# Design review: a minibinder against a DUF427 domain-containing protein

The target was a DUF427 domain-containing protein from Alphaproteobacteria.

Target sequence: MFVASLGDTVIAKSEDCLVIENNIYFPENDVKTEYLFQTETLTRCPWKGMATYFDIKTMENSVKDGAWSYLRPKSKAKRIKGHIAFWKDVVVKELPAN

Starting binder sequence: PPDEPVNLENEADLEEAVEEMPPEQLYNVLMKYLRRHPGISSAARRIILRFLRRVMAMMRRQRQQ

Computed backbone of the complex, before any changes:
Amino acid sequence: MFVASLGDTVIAKSEDCLVIENNIYFPENDVKTEYLFQTETLTRCPWKGMATYFDIKTMENSVKDGAWSYLRPKSKAKRIKGHIAFWKDVVVKELPAN
Amino acid sequence: PPDEPVNLENEADLEEAVEEMPPEQLYNVLMKYLRRHPGISSAARRIILRFLRRVMAMMRRQRQQ
Repeated sequence: MFVASLGDTVIAKSEDCLVIENNIYFPENDVKTEYLFQTETLTRCPWKGMATYFDIKTMENSVKDGAWSYLRPKSKAKRIKGHIAFWKDVVVKELPAN
Repeated sequence: PPDEPVNLENEADLEEAVEEMPPEQLYNVLMKYLRRHPGISSAARRIILRFLRRVMAMMRRQRQQ
């Protein structure tokens, strides 16, 4: 199980994450998307495709472009569709499943 | 993540984005860019507006299907 937190606020928790290139990808249904606000940032990856980015804003903290997602991933990365990954000040921890 | 930035003021980059993204997502990105970057050149603004019109047309066709 993985948990993503910004400060003391849990923003995602899931037993169904994917691990790709050392990043933990959460199914979007397991993410508290009320904290995520899409930005104008786009990047491209030759094999994953276009990534869109999100600001993360909680009551006490904010992180610019702290999350990203590949909404229409290329064929090699189809599994990543509908998943969200985090970086910067977002802490992702692996916990025992119970 | 160490991905290559997309330049929303560049026609070739915008053409790739139209092909690689859902039109609703690109619309949101371009609208946010215009709002957050009021100081861009007239040429860049015209390019972005042209792609916005194209994306809006794509969104209309999808809703009619």

Every structure and outcome here was computationally predicted, and none was measured in an assay.

## 1. Lys32 to Ile

When Lys32 to Ile was put into the binder, predicted affinity for the target rose. On binder helix 2, the lysine had rested against target Gln38 and Thr39. Isoleucine kept those contacts and also reached target Glu40, while binder Arg36 gained a salt bridge to target Asp55. A compact, branched side chain probably fitted this surface better than a flexible lysine. This design became the current lead.

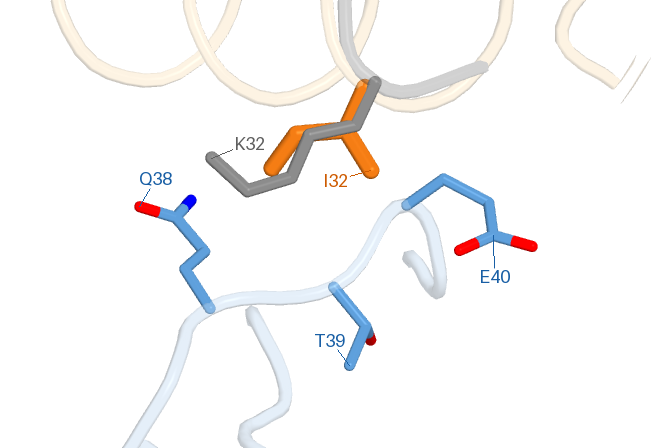
Binder Lys32 to Ile beside target Gln38, Thr39 and Glu40, with the old side chain in gray, the new one in orange and target residues in blue. Throughout, dashed lines are the polar contacts of just the one model drawn; the text follows the consensus of the predictions, so the two can differ.

## 2. Asp3 to Gly and Gln25 to Ala

Together, Asp3 to Gly and Gln25 to Ala seemed to enhance predicted affinity. In the binder's N-terminal loop, Asp3 had lain against target Thr43, Arg44 and Cys45 and hydrogen-bonded to Tyr70. On helix 2, Gln25 had hydrogen-bonded to target Gln38 and touched Leu71. Both replacements only grazed the target, but binder Pro2 now settled against target Tyr53 and Trp68. Glycine may have freed the loop to reach those rings, although neither mutation was tested alone. Both were carried forward.

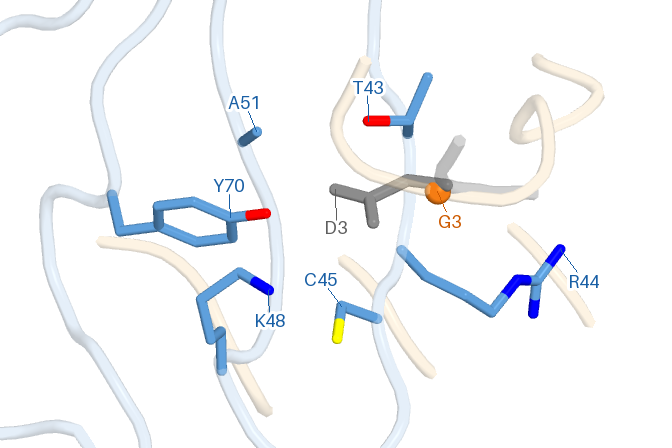
Binder Asp3 to Gly near target Thr43, Arg44, Cys45 and Tyr70.

## 3. Glu16 to Ile and Val55 to Ala

Relative to the current lead, Glu16 to Ile with Val55 to Ala gave an equivalent predicted binder. Ile16, on helix 1, still leaned on target Arg44 but lacked the glutamate's salt bridge to it and contact with target Met50. Binder Asp13 also lost its bridge to Arg44, while binder Glu20 formed one, perhaps compensating. Position 55, on helix 3, made no lasting target contact either way. Neither mutation was kept.

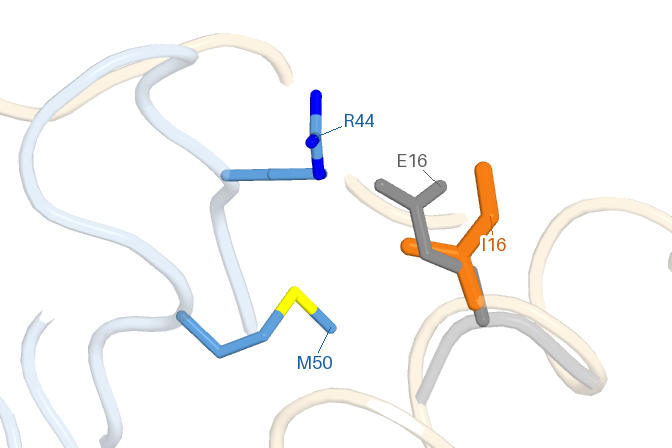
Binder Glu16 to Ile beside target Arg44 and Met50.

## 4. Pro5 to Ala and Pro23 to Ile

With Pro5 to Ala and Pro23 to Ile, binding was expected to stay level with the current lead. Loop position 5 only brushed target Leu42, Thr43 and Arg44 as either residue. On helix 2, Pro23 had skimmed target Arg72, and isoleucine found no stable partner. Both prolines appeared peripheral, and the current lead stood.

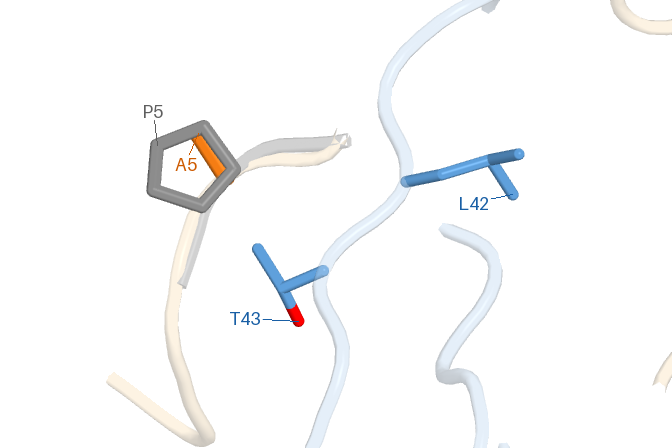
Binder Pro5 to Ala near target Leu42 and Thr43.

## 5. Glu16 to Ile and Val29 to Ala

Putting Glu16 to Ile and Val29 to Ala into the binder raised its predicted affinity. As in design 3, binder Glu20 took over the salt bridge to target Arg44. On helix 2, Ala29 kept the valine's contacts with target Glu40 and Leu42. Binder Leu8 now reached Glu40, and binder Ala25 gained a backbone hydrogen bond to target Gln38.

Because Glu16 to Ile had brought no gain alongside a mutation away from the interface, Val29 to Ala was the likelier cause. The smaller side chain may have let the helix sit closer. The design became the current lead, carrying both mutations.

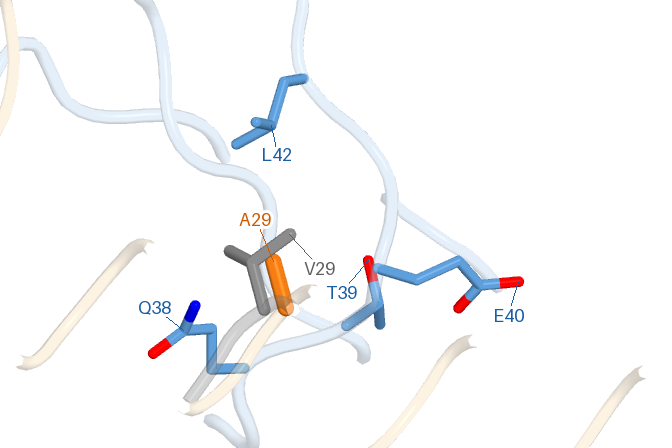
Binder Val29 to Ala facing target Gln38, Thr39, Glu40 and Leu42.

## 6. Val6 to Phe and Pro22 to Asp

Val6 to Phe with Pro22 to Asp seemed to diminish predicted affinity. Phe6 preserved the loop's backbone hydrogen bond to target Leu42 and its packing on Leu42 and Met50, exchanging Thr43 for Arg44. Just before helix 2, Asp22 still touched target Leu71 and added Arg72. These contacts did not explain the decline, though a bulky ring or the loss of proline's rigidity could have contributed. The pair was dropped.

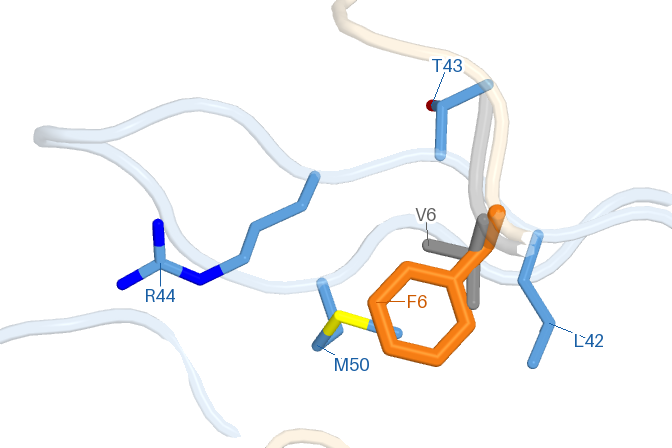
Binder Val6 to Phe among target Leu42, Thr43, Arg44 and Met50.

## 7. Ala25 to Val and Ala29 to Glu

Compared with the current lead, Ala25 to Val with Ala29 to Glu made a far poorer predicted binder. Val25 retained the backbone hydrogen bond to target Gln38 and added contact with Leu71. Glu29 also hydrogen-bonded to Gln38, but it brought a longer, charged side chain against target Glu40 and Leu42, and binder Leu8 lost touch with Glu40. A carboxylate crowded between an acid and a leucine was a plausible liability, although valine's share was unknown. Both were discarded.

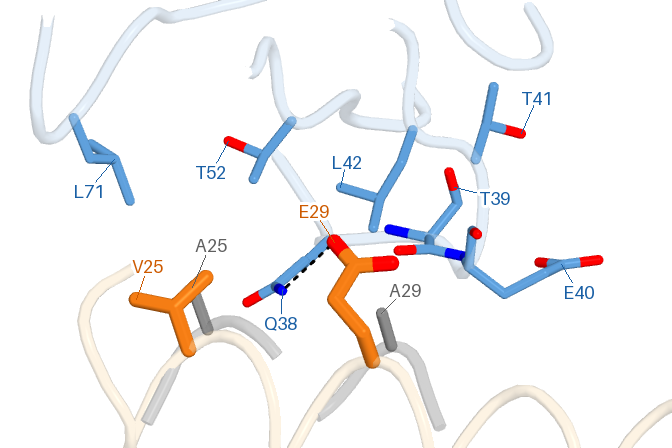
Binder Ala29 to Glu and Ala25 to Val near target Gln38, Glu40, Leu42 and Leu71.

## 8. Ala29 to Leu and Ile32 to Ala

Once Ala29 to Leu and Ile32 to Ala were introduced, binding was expected to decrease. Leu29 met the same target residues as alanine, Glu40 and Leu42, whereas Ala32 gave up the isoleucine's hold on Thr39 and Glu40. Binder Ala25 and Asn28 lost their hydrogen bonds to target Gln38, and binder Leu8 left Glu40. Added bulk at 29 may have displaced the helix, or the shorter residue at 32 may have removed useful packing. The current lead was retained.

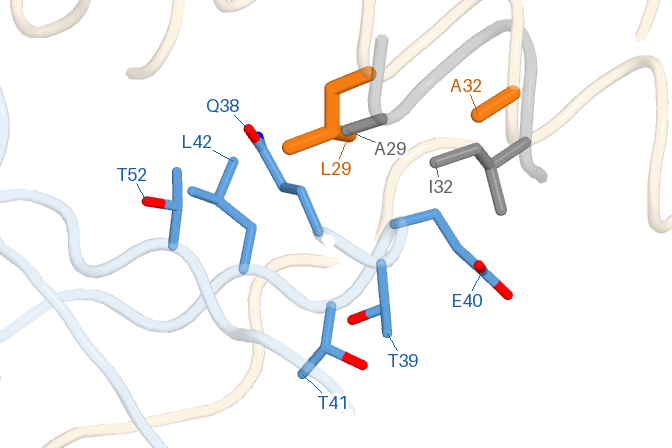
Binder Ala29 to Leu and Ile32 to Ala along target Gln38, Thr39, Glu40 and Leu42.

## 9. Glu4 to Trp and Arg36 to Asn

When Glu4 to Trp and Arg36 to Asn went into the binder, predicted affinity held. Position 4 kept its hydrogen bond to target Arg44, which joined the two backbones and needed no particular side chain. On helix 2, Asn36 replaced salt bridges to target Glu40 and Asp55 with a hydrogen bond to Glu40. It also removed a positive charge near target Lys64, which may have offset the loss. Neither was adopted.

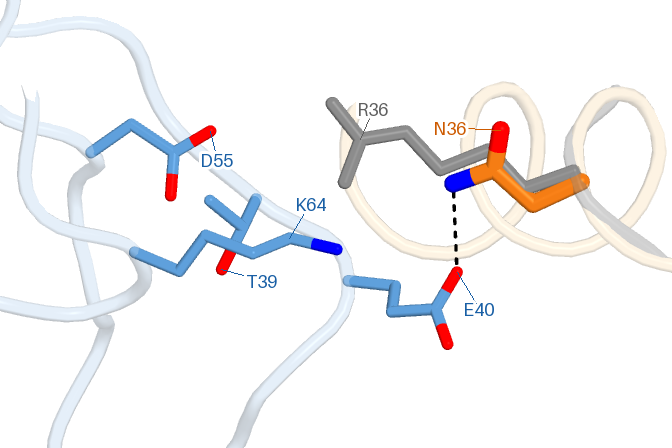
Binder Arg36 to Asn near target Thr39, Glu40, Asp55 and Lys64.

## 10. Pro1 to Val and Ala17 to Leu

Pro1 to Val with Ala17 to Leu appeared to weaken predicted affinity. Val1 rested on target Trp87 as proline had. On helix 1, Ala17 had only grazed target Met50, while leucine pressed against both Met50 and Leu42. However, binder Leu8 and Ala29 lost contact with target Glu40. The larger residue at 17 may have shifted the neighboring packing, though it was not tested separately. The pair was set aside.

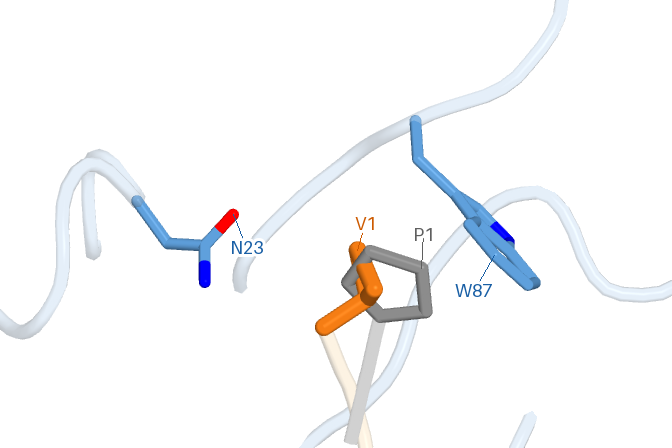
Binder Pro1 to Val near target Asn23 and Trp87.

## 11. Pro1 to Trp and Glu4 to Thr

Against the current lead, Pro1 to Trp with Glu4 to Thr yielded a comparable predicted binder. Where proline had touched only target Trp87, tryptophan also spread across Thr41, Thr43, Tyr53 and Asp65. Thr4 maintained the backbone bond to target Arg44. The broader footprint brought no evident benefit, perhaps because a chain end is costly to hold in place. The current lead was unchanged.

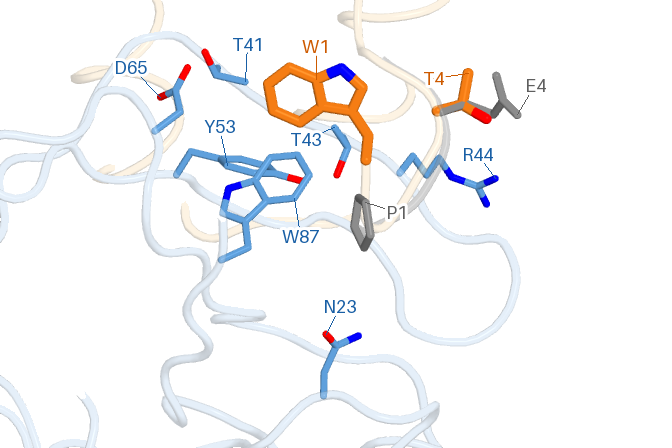
Binder Pro1 to Trp and Glu4 to Thr near target Thr43, Arg44, Tyr53 and Trp87.

## 12. Ala17 to Pro and Glu20 to Lys

With Ala17 to Pro and Glu20 to Lys, binding was expected to fall far below that of the current lead. Glu20 had formed salt bridges from helix 1 to target Arg44 and Lys74, whereas lysine made no lasting contact. Pro17 touched target Met50, but binder Ile16 came off Arg44. Charge repulsion and proline's disruption of the helix were both credible causes. Neither mutation went forward.

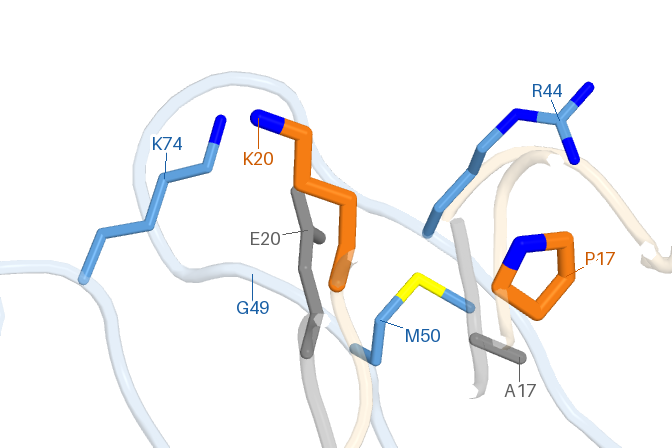
Binder Glu20 to Lys and Ala17 to Pro facing target Arg44, Gly49, Met50 and Lys74.

## 13. Glu4 to Asn

Putting Glu4 to Asn into the binder left predicted affinity about where it was. The backbone hydrogen bond to target Arg44 persisted, and this single mutation suggested that the glutamate's charge added little. The current lead stayed in place.

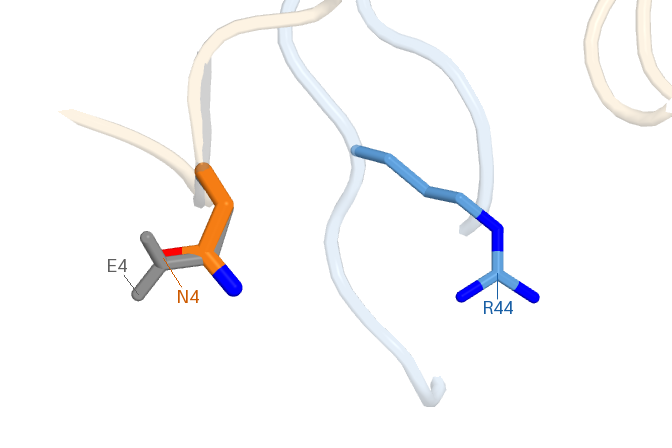
Binder Glu4 to Asn beside target Arg44.

## 14. Leu8 to Trp and Glu20 to Leu

Leu8 to Trp with Glu20 to Leu seemed to lower predicted affinity. Leu20 traded the salt bridges to target Arg44 and Lys74 for packing against Gly49, Met50 and Lys74. In the loop, Trp8 kept contact with target Glu40, hydrogen-bonded to its backbone and reached Leu42, but binder Ala29 lost both of those partners. The indole may have crowded out helix 2, or leucine may have suited the basic patch poorly. Both were rejected.

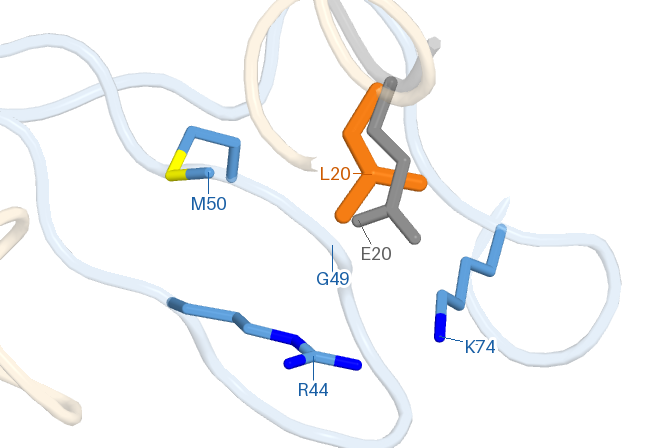
Binder Glu20 to Leu near target Arg44, Gly49, Met50 and Lys74.

## 15. Glu4 to Asp and Arg36 to Ser

Relative to the current lead, Glu4 to Asp with Arg36 to Ser made an equivalent predicted binder. Asp4 preserved the backbone bond to target Arg44. Ser36 scarcely reached target Glu40 and gave up the salt bridges to Glu40 and Asp55, along with the unfavorable approach to Lys64. As in design 9, the arginine appeared dispensable. The pair was not carried forward.

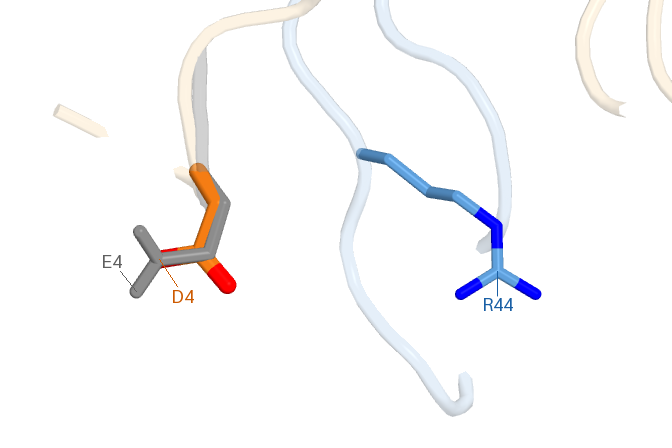
Binder Glu4 to Asp beside target Arg44.

## 16. Ala17 to Ser and Tyr33 to Lys

Once Ala17 to Ser and Tyr33 to Lys were included, binding was expected to remain level. Ser17, small like alanine, only brushed target Leu42 and Met50. On helix 2, Lys33 lay against target Glu40 as tyrosine had, without forming a salt bridge. The aromatic ring was apparently not essential, and the current lead stood.

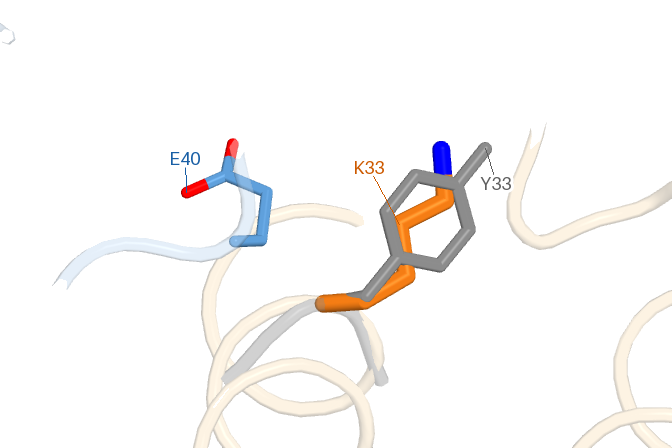
Binder Tyr33 to Lys beside target Glu40.

## 17. Glu20 to Gln and Ala25 to Tyr

When Glu20 to Gln and Ala25 to Tyr were put into the binder, predicted affinity held. Gln20 lost the salt bridges to target Arg44 and Lys74 but hydrogen-bonded to the backbone of Met50. Tyr25 kept the backbone bond to target Gln38 and lay against Gln38, Phe54 and Leu71. Either a neutral polar residue sufficed at 20, or the tyrosine's packing masked a loss. Neither was kept.

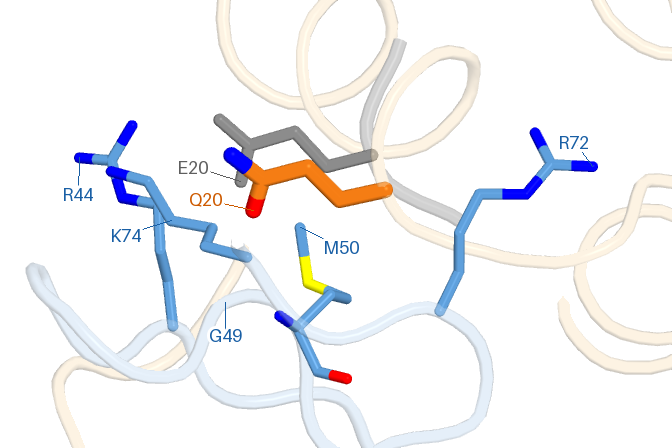
Binder Glu20 to Gln near target Arg44, Gly49, Met50, Arg72 and Lys74.

## The final design

Design 5 was the best overall, combining Asp3 to Gly, Glu16 to Ile, Gln25 to Ala, Val29 to Ala and Lys32 to Ile. It was predicted to bind far better than the starting design, with a confidently modelled interface.

Final binder sequence: PPGEPVNLENEADLEIAVEEMPPEALYNALMIYLRRHPGISSAARRIILRFLRRVMAMMRRQRQQ

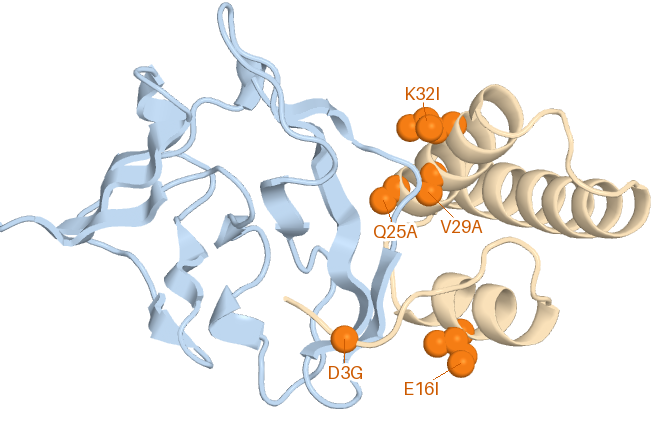
The whole final complex, with the target in pale blue, the binder in pale orange and side chains that differ from the start as orange spheres.

## What the predictions favored against this target

The predictions favored a close fit of binder helix 2 against target Gln38, Thr39, Glu40 and Leu42. Isoleucine at binder position 32 was the only improvement shown by a single mutation, and alanine at 29 was the next best supported. Binder position 25 appeared to accept either alanine or tyrosine, and positions 33 and 36 tolerated substitution.

The binder's N-terminal loop ran along a target strand, with positions 4 and 6 bonding backbone to backbone with target Arg44 and Leu42. Position 4 accepted every side chain tried. The favored loop had Gly3, with Pro2 against target Tyr53 and Trp68, while binder Val6 and Met21 covered target Leu42 and Met50. On helix 1, the predictions favored a small residue at 17 and glutamate, or possibly glutamine, at 20, facing target Arg44 and Lys74.

The changes to avoid were inferred from paired mutations and so were less certain: bulk or negative charge at binder position 29, alanine at 32, lysine or leucine at 20, proline or leucine at 17, and large aromatics at 6 or 8. Extra contact alone did not reliably improve predicted binding, particularly when it came at the expense of packing around target Glu40 and Leu42.